Side-chain swaps in a minibinder against S-adenosylmethionine decarboxylase proenzyme

The target was S-adenosylmethionine decarboxylase proenzyme from Actinomycetes.

Target sequence: MTAEPAPVGTFAGRHVLAELSGVAPEKLNDIPFLRDALTQALVAADATVCQVIAHRFQPQGATVLALLAESHASIHTYPEIGAAFVDVFTCGVRADPEVAVHLLAEALGAMADSVSVVDRGREPAHHRR

Starting binder sequence: SKEKRIAEELLKEVDRKIKEKKVSKDNKIVMLVLRVAQKFFKKRNYRLSERFAIMTLRQLAKLPN

Here is the predicted structure of the unmutated complex.
């Protein structure tokens, strides 16, 4: 044991950004499927999903947004190129946004080409001098 | 490698728990997480394989006996 986990409300979070590719275009236009895929990935990553909203674009493509107890997740689809852009932001220690991104990629049959992990927020100073 | 052995043992434990609890192959969450763990193992990404195997065990622990 080298460090205590951060308590809830420490103003810290982890933001995972991903570009998914190789997705069948029909999946990227299928709102019910996208809602289920995003929700299942978030639940399996121990996030608490409060609300999910979706918007269909013309001529194709969609955005699905999930409000989480401690932040959000989103997917923006581009059937024209078989791709989607995903972001998952969670605060606290329970939910694992990187797990969520990879689970979402698997549910979509995607390759996760560009996965970036950004730690956000402020932690107390660890050094004493 | 040590990471390979850890991931391998965790995946064996997942398999035992699935059989023990008679988990349906229609359990979408468990099967999704397990599939990702196995995929990373085949790609020799044992760090991620371990992480998803642990998550699979967490999902299994939520199920009744």

Every structure and binding outcome described here came from a prediction, and none was measured.

The first mutant changed the binder's asparagine 65 to glutamine. Asn65 sat in a loop at the end of the chain and had no lasting contact with the target. Predicted binding remained about the same, so the starting design was kept. Gln65 also stayed clear of the target, which probably left its longer amide side chain nothing to act on.

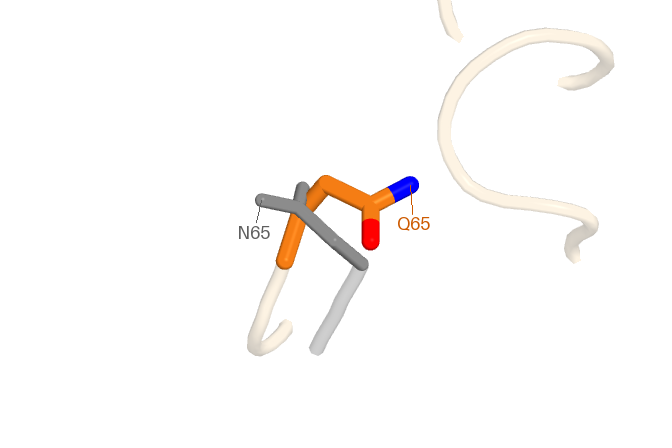
Asparagine 65 to glutamine, with the old side chain gray and the new one orange; target residues, blue in the close-ups, are too distant to appear here. Throughout, dashed lines are the polar contacts of just the one model drawn; the text counts only contacts that most of the models share.

The next swap was leucine 32 to arginine in the binder's second helix, where Leu32 rested against the target's Leu103, Glu106 and Ala107. The prediction made this a loser for binding, and leucine stayed. The mutant could not be placed reliably on the target. A long, charged side chain was probably a poor match for the nonpolar Leu103 and Ala107, even with a glutamate nearby.

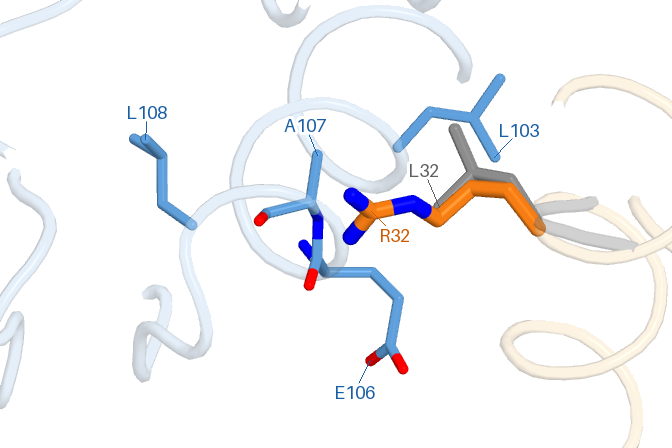
Leucine 32 to arginine, overlaid on the earlier design's pose, with target Leu103, Glu106, Ala107 and Leu108.

Further along that helix, lysine 39 to valine replaced a residue that formed a salt bridge with the target's Glu106. Binding was expected to decrease relative to the best design so far, and the swap was dropped. No dependable binding arrangement emerged. Valine is short and uncharged, so losing the charge pair was the likely cost.

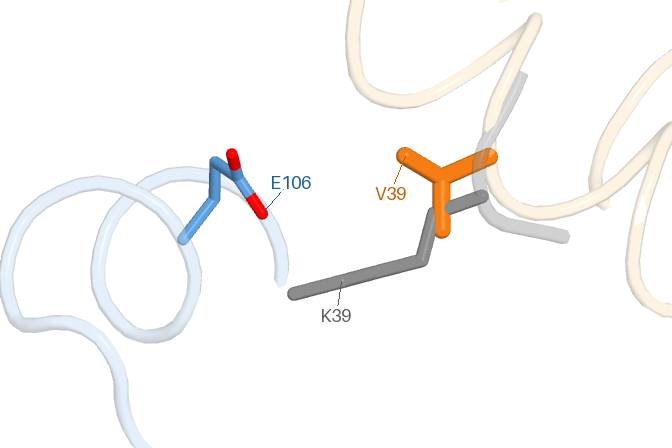
Lysine 39 to valine, with target Glu106.

A double mutant combined isoleucine 29 to phenylalanine with glutamine 59 to phenylalanine. Ile29, in the second helix, touched the target's Ala44, while Gln59, in the third, hydrogen-bonded to that alanine's backbone. Modelled binding deteriorated, and neither swap was kept. The binder's placement became uncertain. The rings may have crowded the surface, and a phenylalanine side chain cannot make glutamine's hydrogen bond, but the two effects could not be separated.

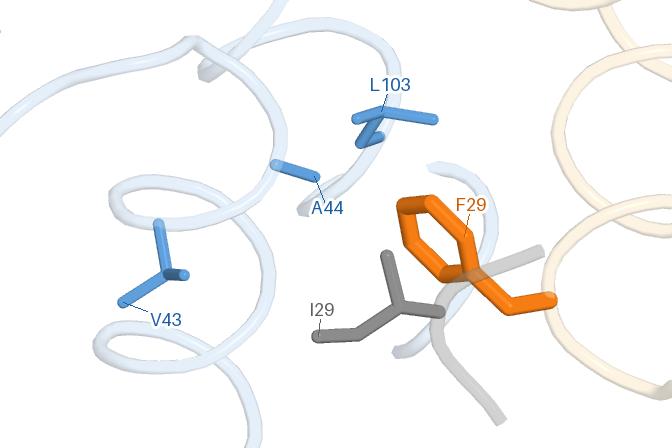
Isoleucine 29 to phenylalanine, with target Val43, Ala44 and Leu103.

Lysine 28 to histidine altered a second-helix residue that lay against the target's Gln40. This was a predicted winner for binding and became the best design so far. His28 itself had no steady partner, but the binder's Leu48, Arg51 and Met55 gained packing against the target's His102, Asp96 and Ala45, respectively. The binder may have settled differently, though the contacts at position 28 did not explain the gain.

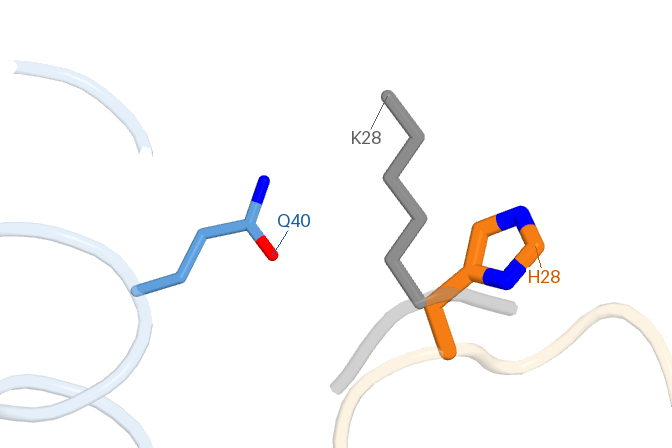
Lysine 28 to histidine, with target Gln40.

Valine 33 to isoleucine enlarged a second-helix side chain that met the target's Ala44 and Leu103. Computed binding fell below that of the best design so far, so valine remained. Ile33 reached the same residues, but the binder's Gln59 lost a hydrogen bond to the backbone of the target's Val43. The extra carbon may have nudged the surfaces apart at an already snug spot.

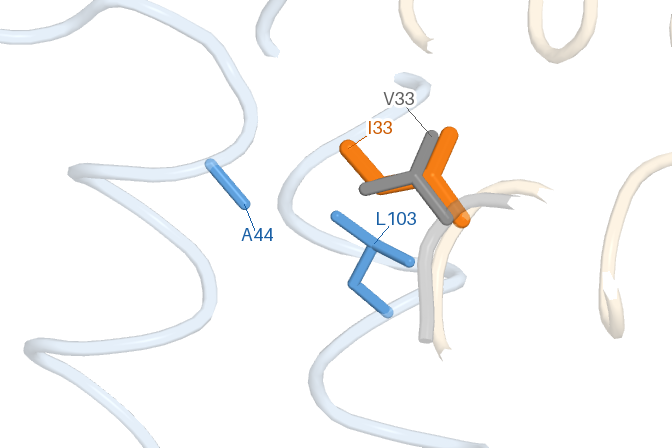
Valine 33 to isoleucine, with target Ala44 and Leu103.

Phenylalanine 40 to histidine exchanged the second-helix ring that leaned on the target's His102. Binding was predicted to weaken, and the mutant was set aside. His40 held no lasting contact, suggesting that a smaller, more polar ring covered this part of the target less well.

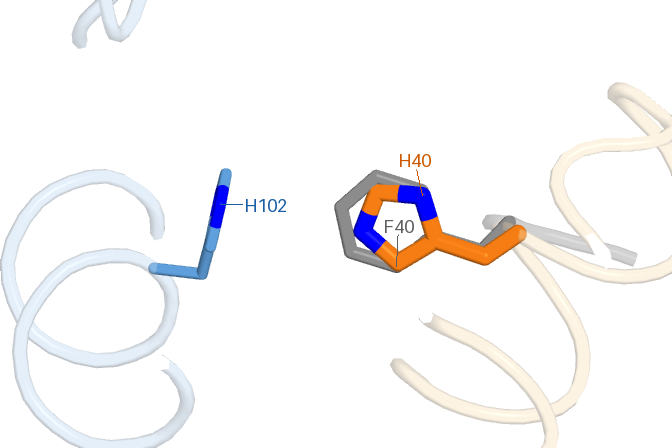
Phenylalanine 40 to histidine, with target His102.

In the third helix, phenylalanine 52 to isoleucine replaced a ring that spanned the target's Val99, His102 and Leu103. The swap came out a winner for modelled binding and was carried forward alongside His28. Ile52 touched only Val99. The binder's Leu48 also left His102, and its Arg51 stopped packing against the target's Asp96 and Val99. These losses did not explain the improvement, although the ring may have been too bulky for a comfortable fit.

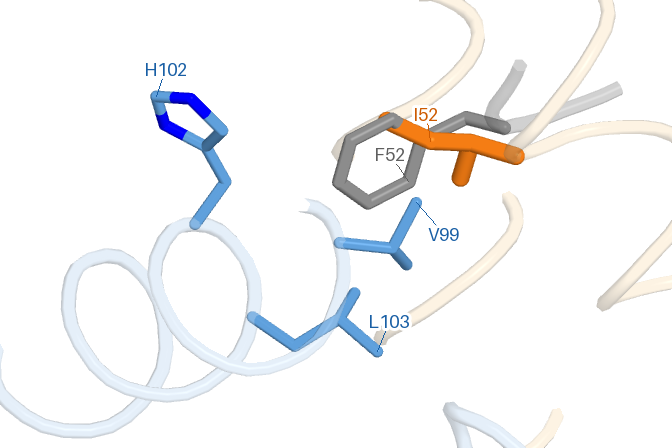
Phenylalanine 52 to isoleucine, with target Val99, His102 and Leu103.

The next mutant paired valine 36 to serine with phenylalanine 40 to isoleucine, both in the second helix. Val36 lay against the target's Leu103 and Glu106, and Phe40 against its His102. Binding was expected to fall far below that of the best design so far, and both swaps were discarded. Ser36 kept Glu106 but lost Leu103, Ile40 still reached His102, and the binder's Leu48 picked up the target's Glu98 and His102. A polar serine beside a hydrophobic leucine was a plausible cause, but neither swap was tested alone.

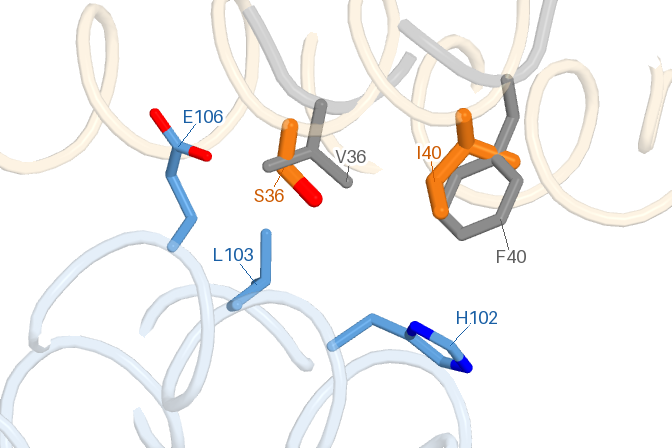
Valine 36 to serine and phenylalanine 40 to isoleucine, with target His102, Leu103 and Glu106.

Glutamate 20 to glutamine removed a charge from the first helix, at a position with no regular target contact. Predicted binding persisted essentially unchanged, and glutamate was retained. Gln20 was also away from the interface, probably too far for the charge to matter. A new contact between the binder's Met55 and the target's Asp96 brought no evident benefit.

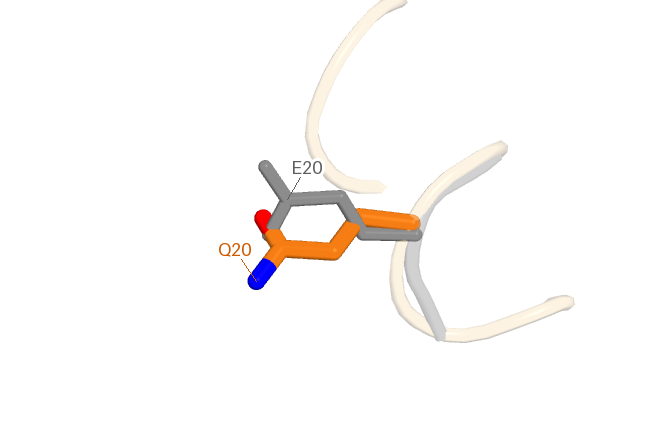
Glutamate 20 to glutamine, with no target residue near enough to show.

Glutamine 38 to leucine changed a second-helix residue that did not steadily engage the target. The prediction was neutral for binding, so the swap was not adopted. Leu38 found no partner either, which suggested that polarity here mattered little to the interface.

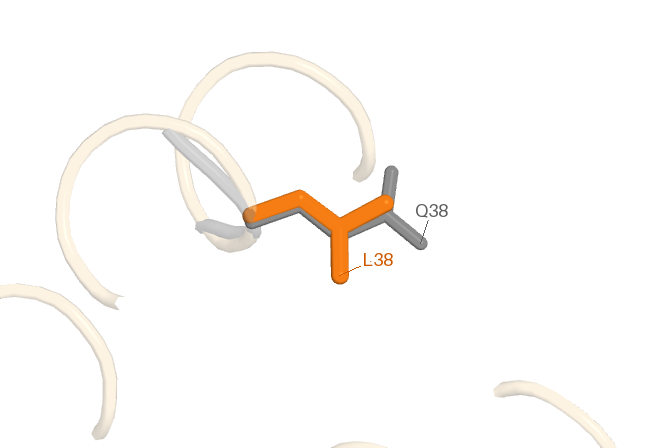
Glutamine 38 to leucine, with no target residue within drawing range.

Histidine 28 to lysine restored the starting residue where histidine had no stable contact, this time in a binder carrying Ile52. Binding was expected to increase over the best design so far, and this mutant took its place. Lys28 again lay against the target's Gln40, and the binder's Ile29 now joined it there, which may have supplied the gain. Histidine had been favored alongside Phe52, so the preference at position 28 apparently depended on the rest of the interface.

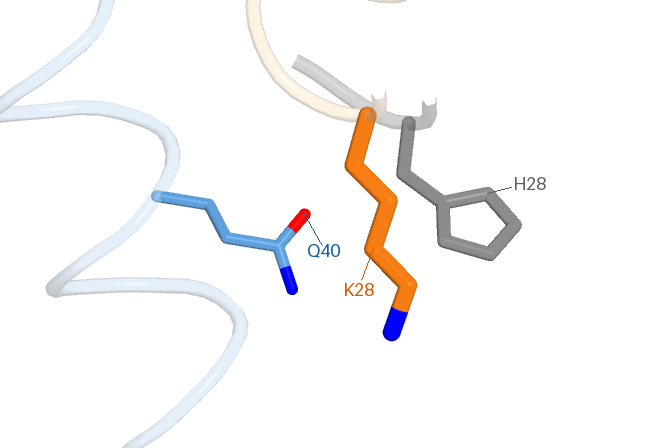
Histidine 28 to lysine, with target Gln40.

Lysine 62 to leucine replaced a third-helix residue that made a salt bridge with Asp46, in a loop of the target. Computed binding deteriorated sharply, and lysine stayed. Leu62 made no persistent contact. Leucine cannot pair with a carboxylate, and the size of the loss suggested that this bridge was an important anchor.

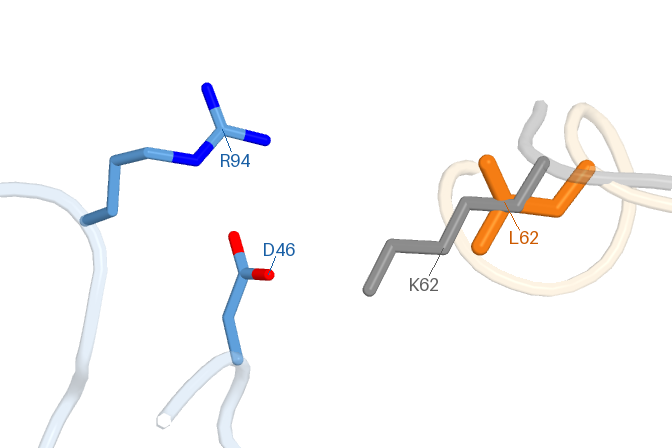
Lysine 62 to leucine, with target Asp46 and Arg94.

Another mutant joined glutamine 38 to leucine with methionine 55 to leucine. Gln38 had no steady partner, while Met55, in the third helix, touched the target's Ala45 and Asp46. The pair was a predicted winner for binding, and both swaps were carried forward. Leu38 remained off the interface, and Leu55 touched only Ala45. Since the swap at 38 had been neutral alone in an earlier design, Leu55 was the likelier contributor. Its shorter, less flexible side chain may have fitted more neatly against the alanine.

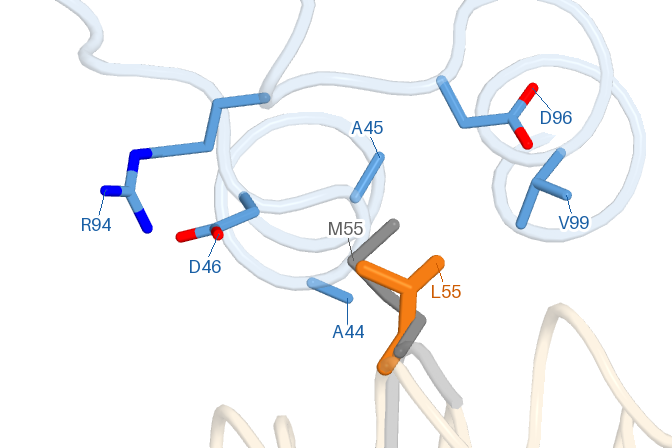
Methionine 55 to leucine, with target Ala44, Ala45, Asp46, Arg94, Asp96 and Val99.

Isoleucine 52 to phenylalanine put the original ring back where isoleucine touched the target's Val99. Expected binding dropped steeply relative to the best design so far, so Ile52 was kept. Phe52 again reached the target's Val99, His102 and Leu103, but the binder's Leu55 came away from Ala45. The binder's Arg58 and Gln59 also lost their hydrogen bonds to the target backbone at Arg94 and Val43, respectively. The ring seemed to gain local contact at the expense of the fit further along the third helix.

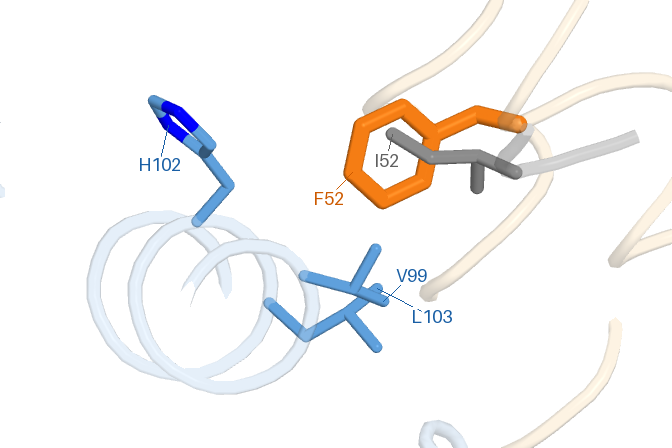
Isoleucine 52 to phenylalanine, with target Val99, His102 and Leu103.

Valine 33 to isoleucine was then tried in the updated binder, where Val33 still met the target's Ala44 and Leu103. Modelled binding worsened, and valine was retained. Ile33 preserved both contacts, but the binder's Lys28 parted from the target's Gln40, and its Gln59 lost the hydrogen bond to the Ala44 backbone. Gln59 had now been disturbed in both settings, strengthening the inference that position 33 had little spare room.

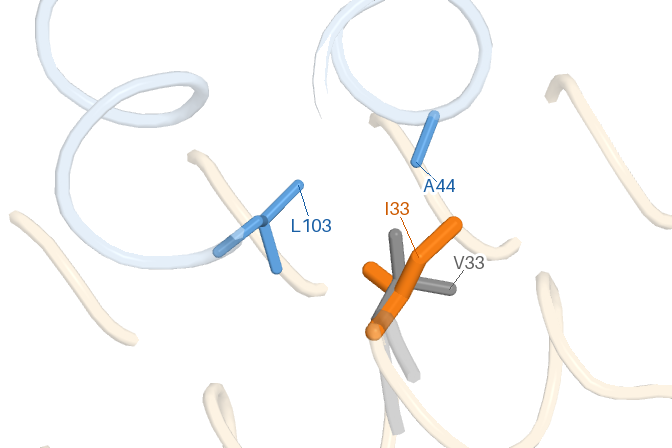
Valine 33 to isoleucine in the updated binder, with target Ala44 and Leu103.

Lysine 28 to threonine shortened the side chain lying against the target's Gln40. This was a loser for predicted binding, and lysine remained. Thr28 only grazed Gln40, and the binder's Ile29 lost its own contact there. Threonine may have lacked the reach that helped in this setting, and its branching near the backbone is generally less suited to a helix.

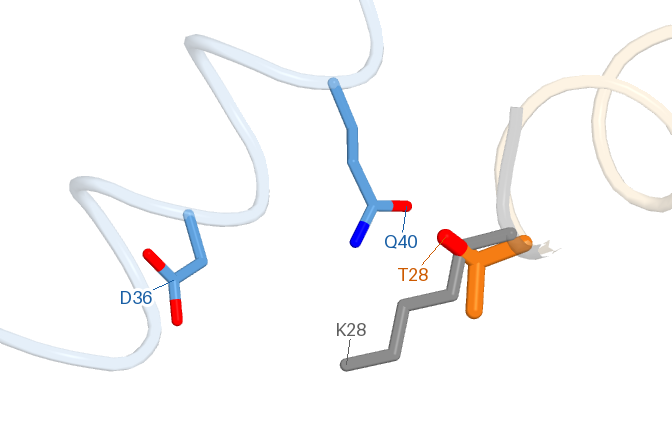
Lysine 28 to threonine, with target Asp36 and Gln40.

The best design overall carried glutamine 38 to leucine, phenylalanine 52 to isoleucine and methionine 55 to leucine. Its predicted binding was far better than that of the start, and its interface was modelled with confidence.

Final binder sequence: SKEKRIAEELLKEVDRKIKEKKVSKDNKIVMLVLRVALKFFKKRNYRLSERIAILTLRQLAKLPN

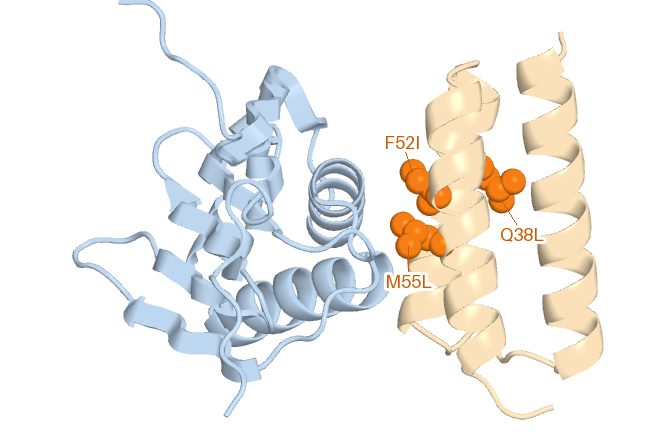
The whole final complex, with the target pale blue, the binder pale orange and the changed side chains Leu38, Ile52 and Leu55 as orange spheres.

Against this target, the predictions favored a closely fitted nonpolar center on the binder's second and third helices. Ile29, Leu32, Val33 and Val36 covered the target surface around Ala44 and Leu103, while Phe40 met the target's His102, Ile52 its Val99 and Leu55 its Ala45. Size seemed to matter as much as hydrophobicity: valine was preferred to isoleucine at 33, and isoleucine to phenylalanine at 52.

Around that center, the favored design set positive charges against the target's acidic residues. The binder's Arg35 and Lys39 paired with Glu106, Arg51 with Asp96 and Glu98, and Arg58 and Lys62 with Asp46, although only the two lysines were tested by swaps. Gln59 supplied an amide for the target backbone at Val43 and Ala44, and lysine was the best residue tried at 28 once Ile52 was present. The predictions argued against removing the lysine salt bridges, putting charged or polar groups into the nonpolar center, and adding bulk at 33 or 52, even when the larger side chain touched more of the target.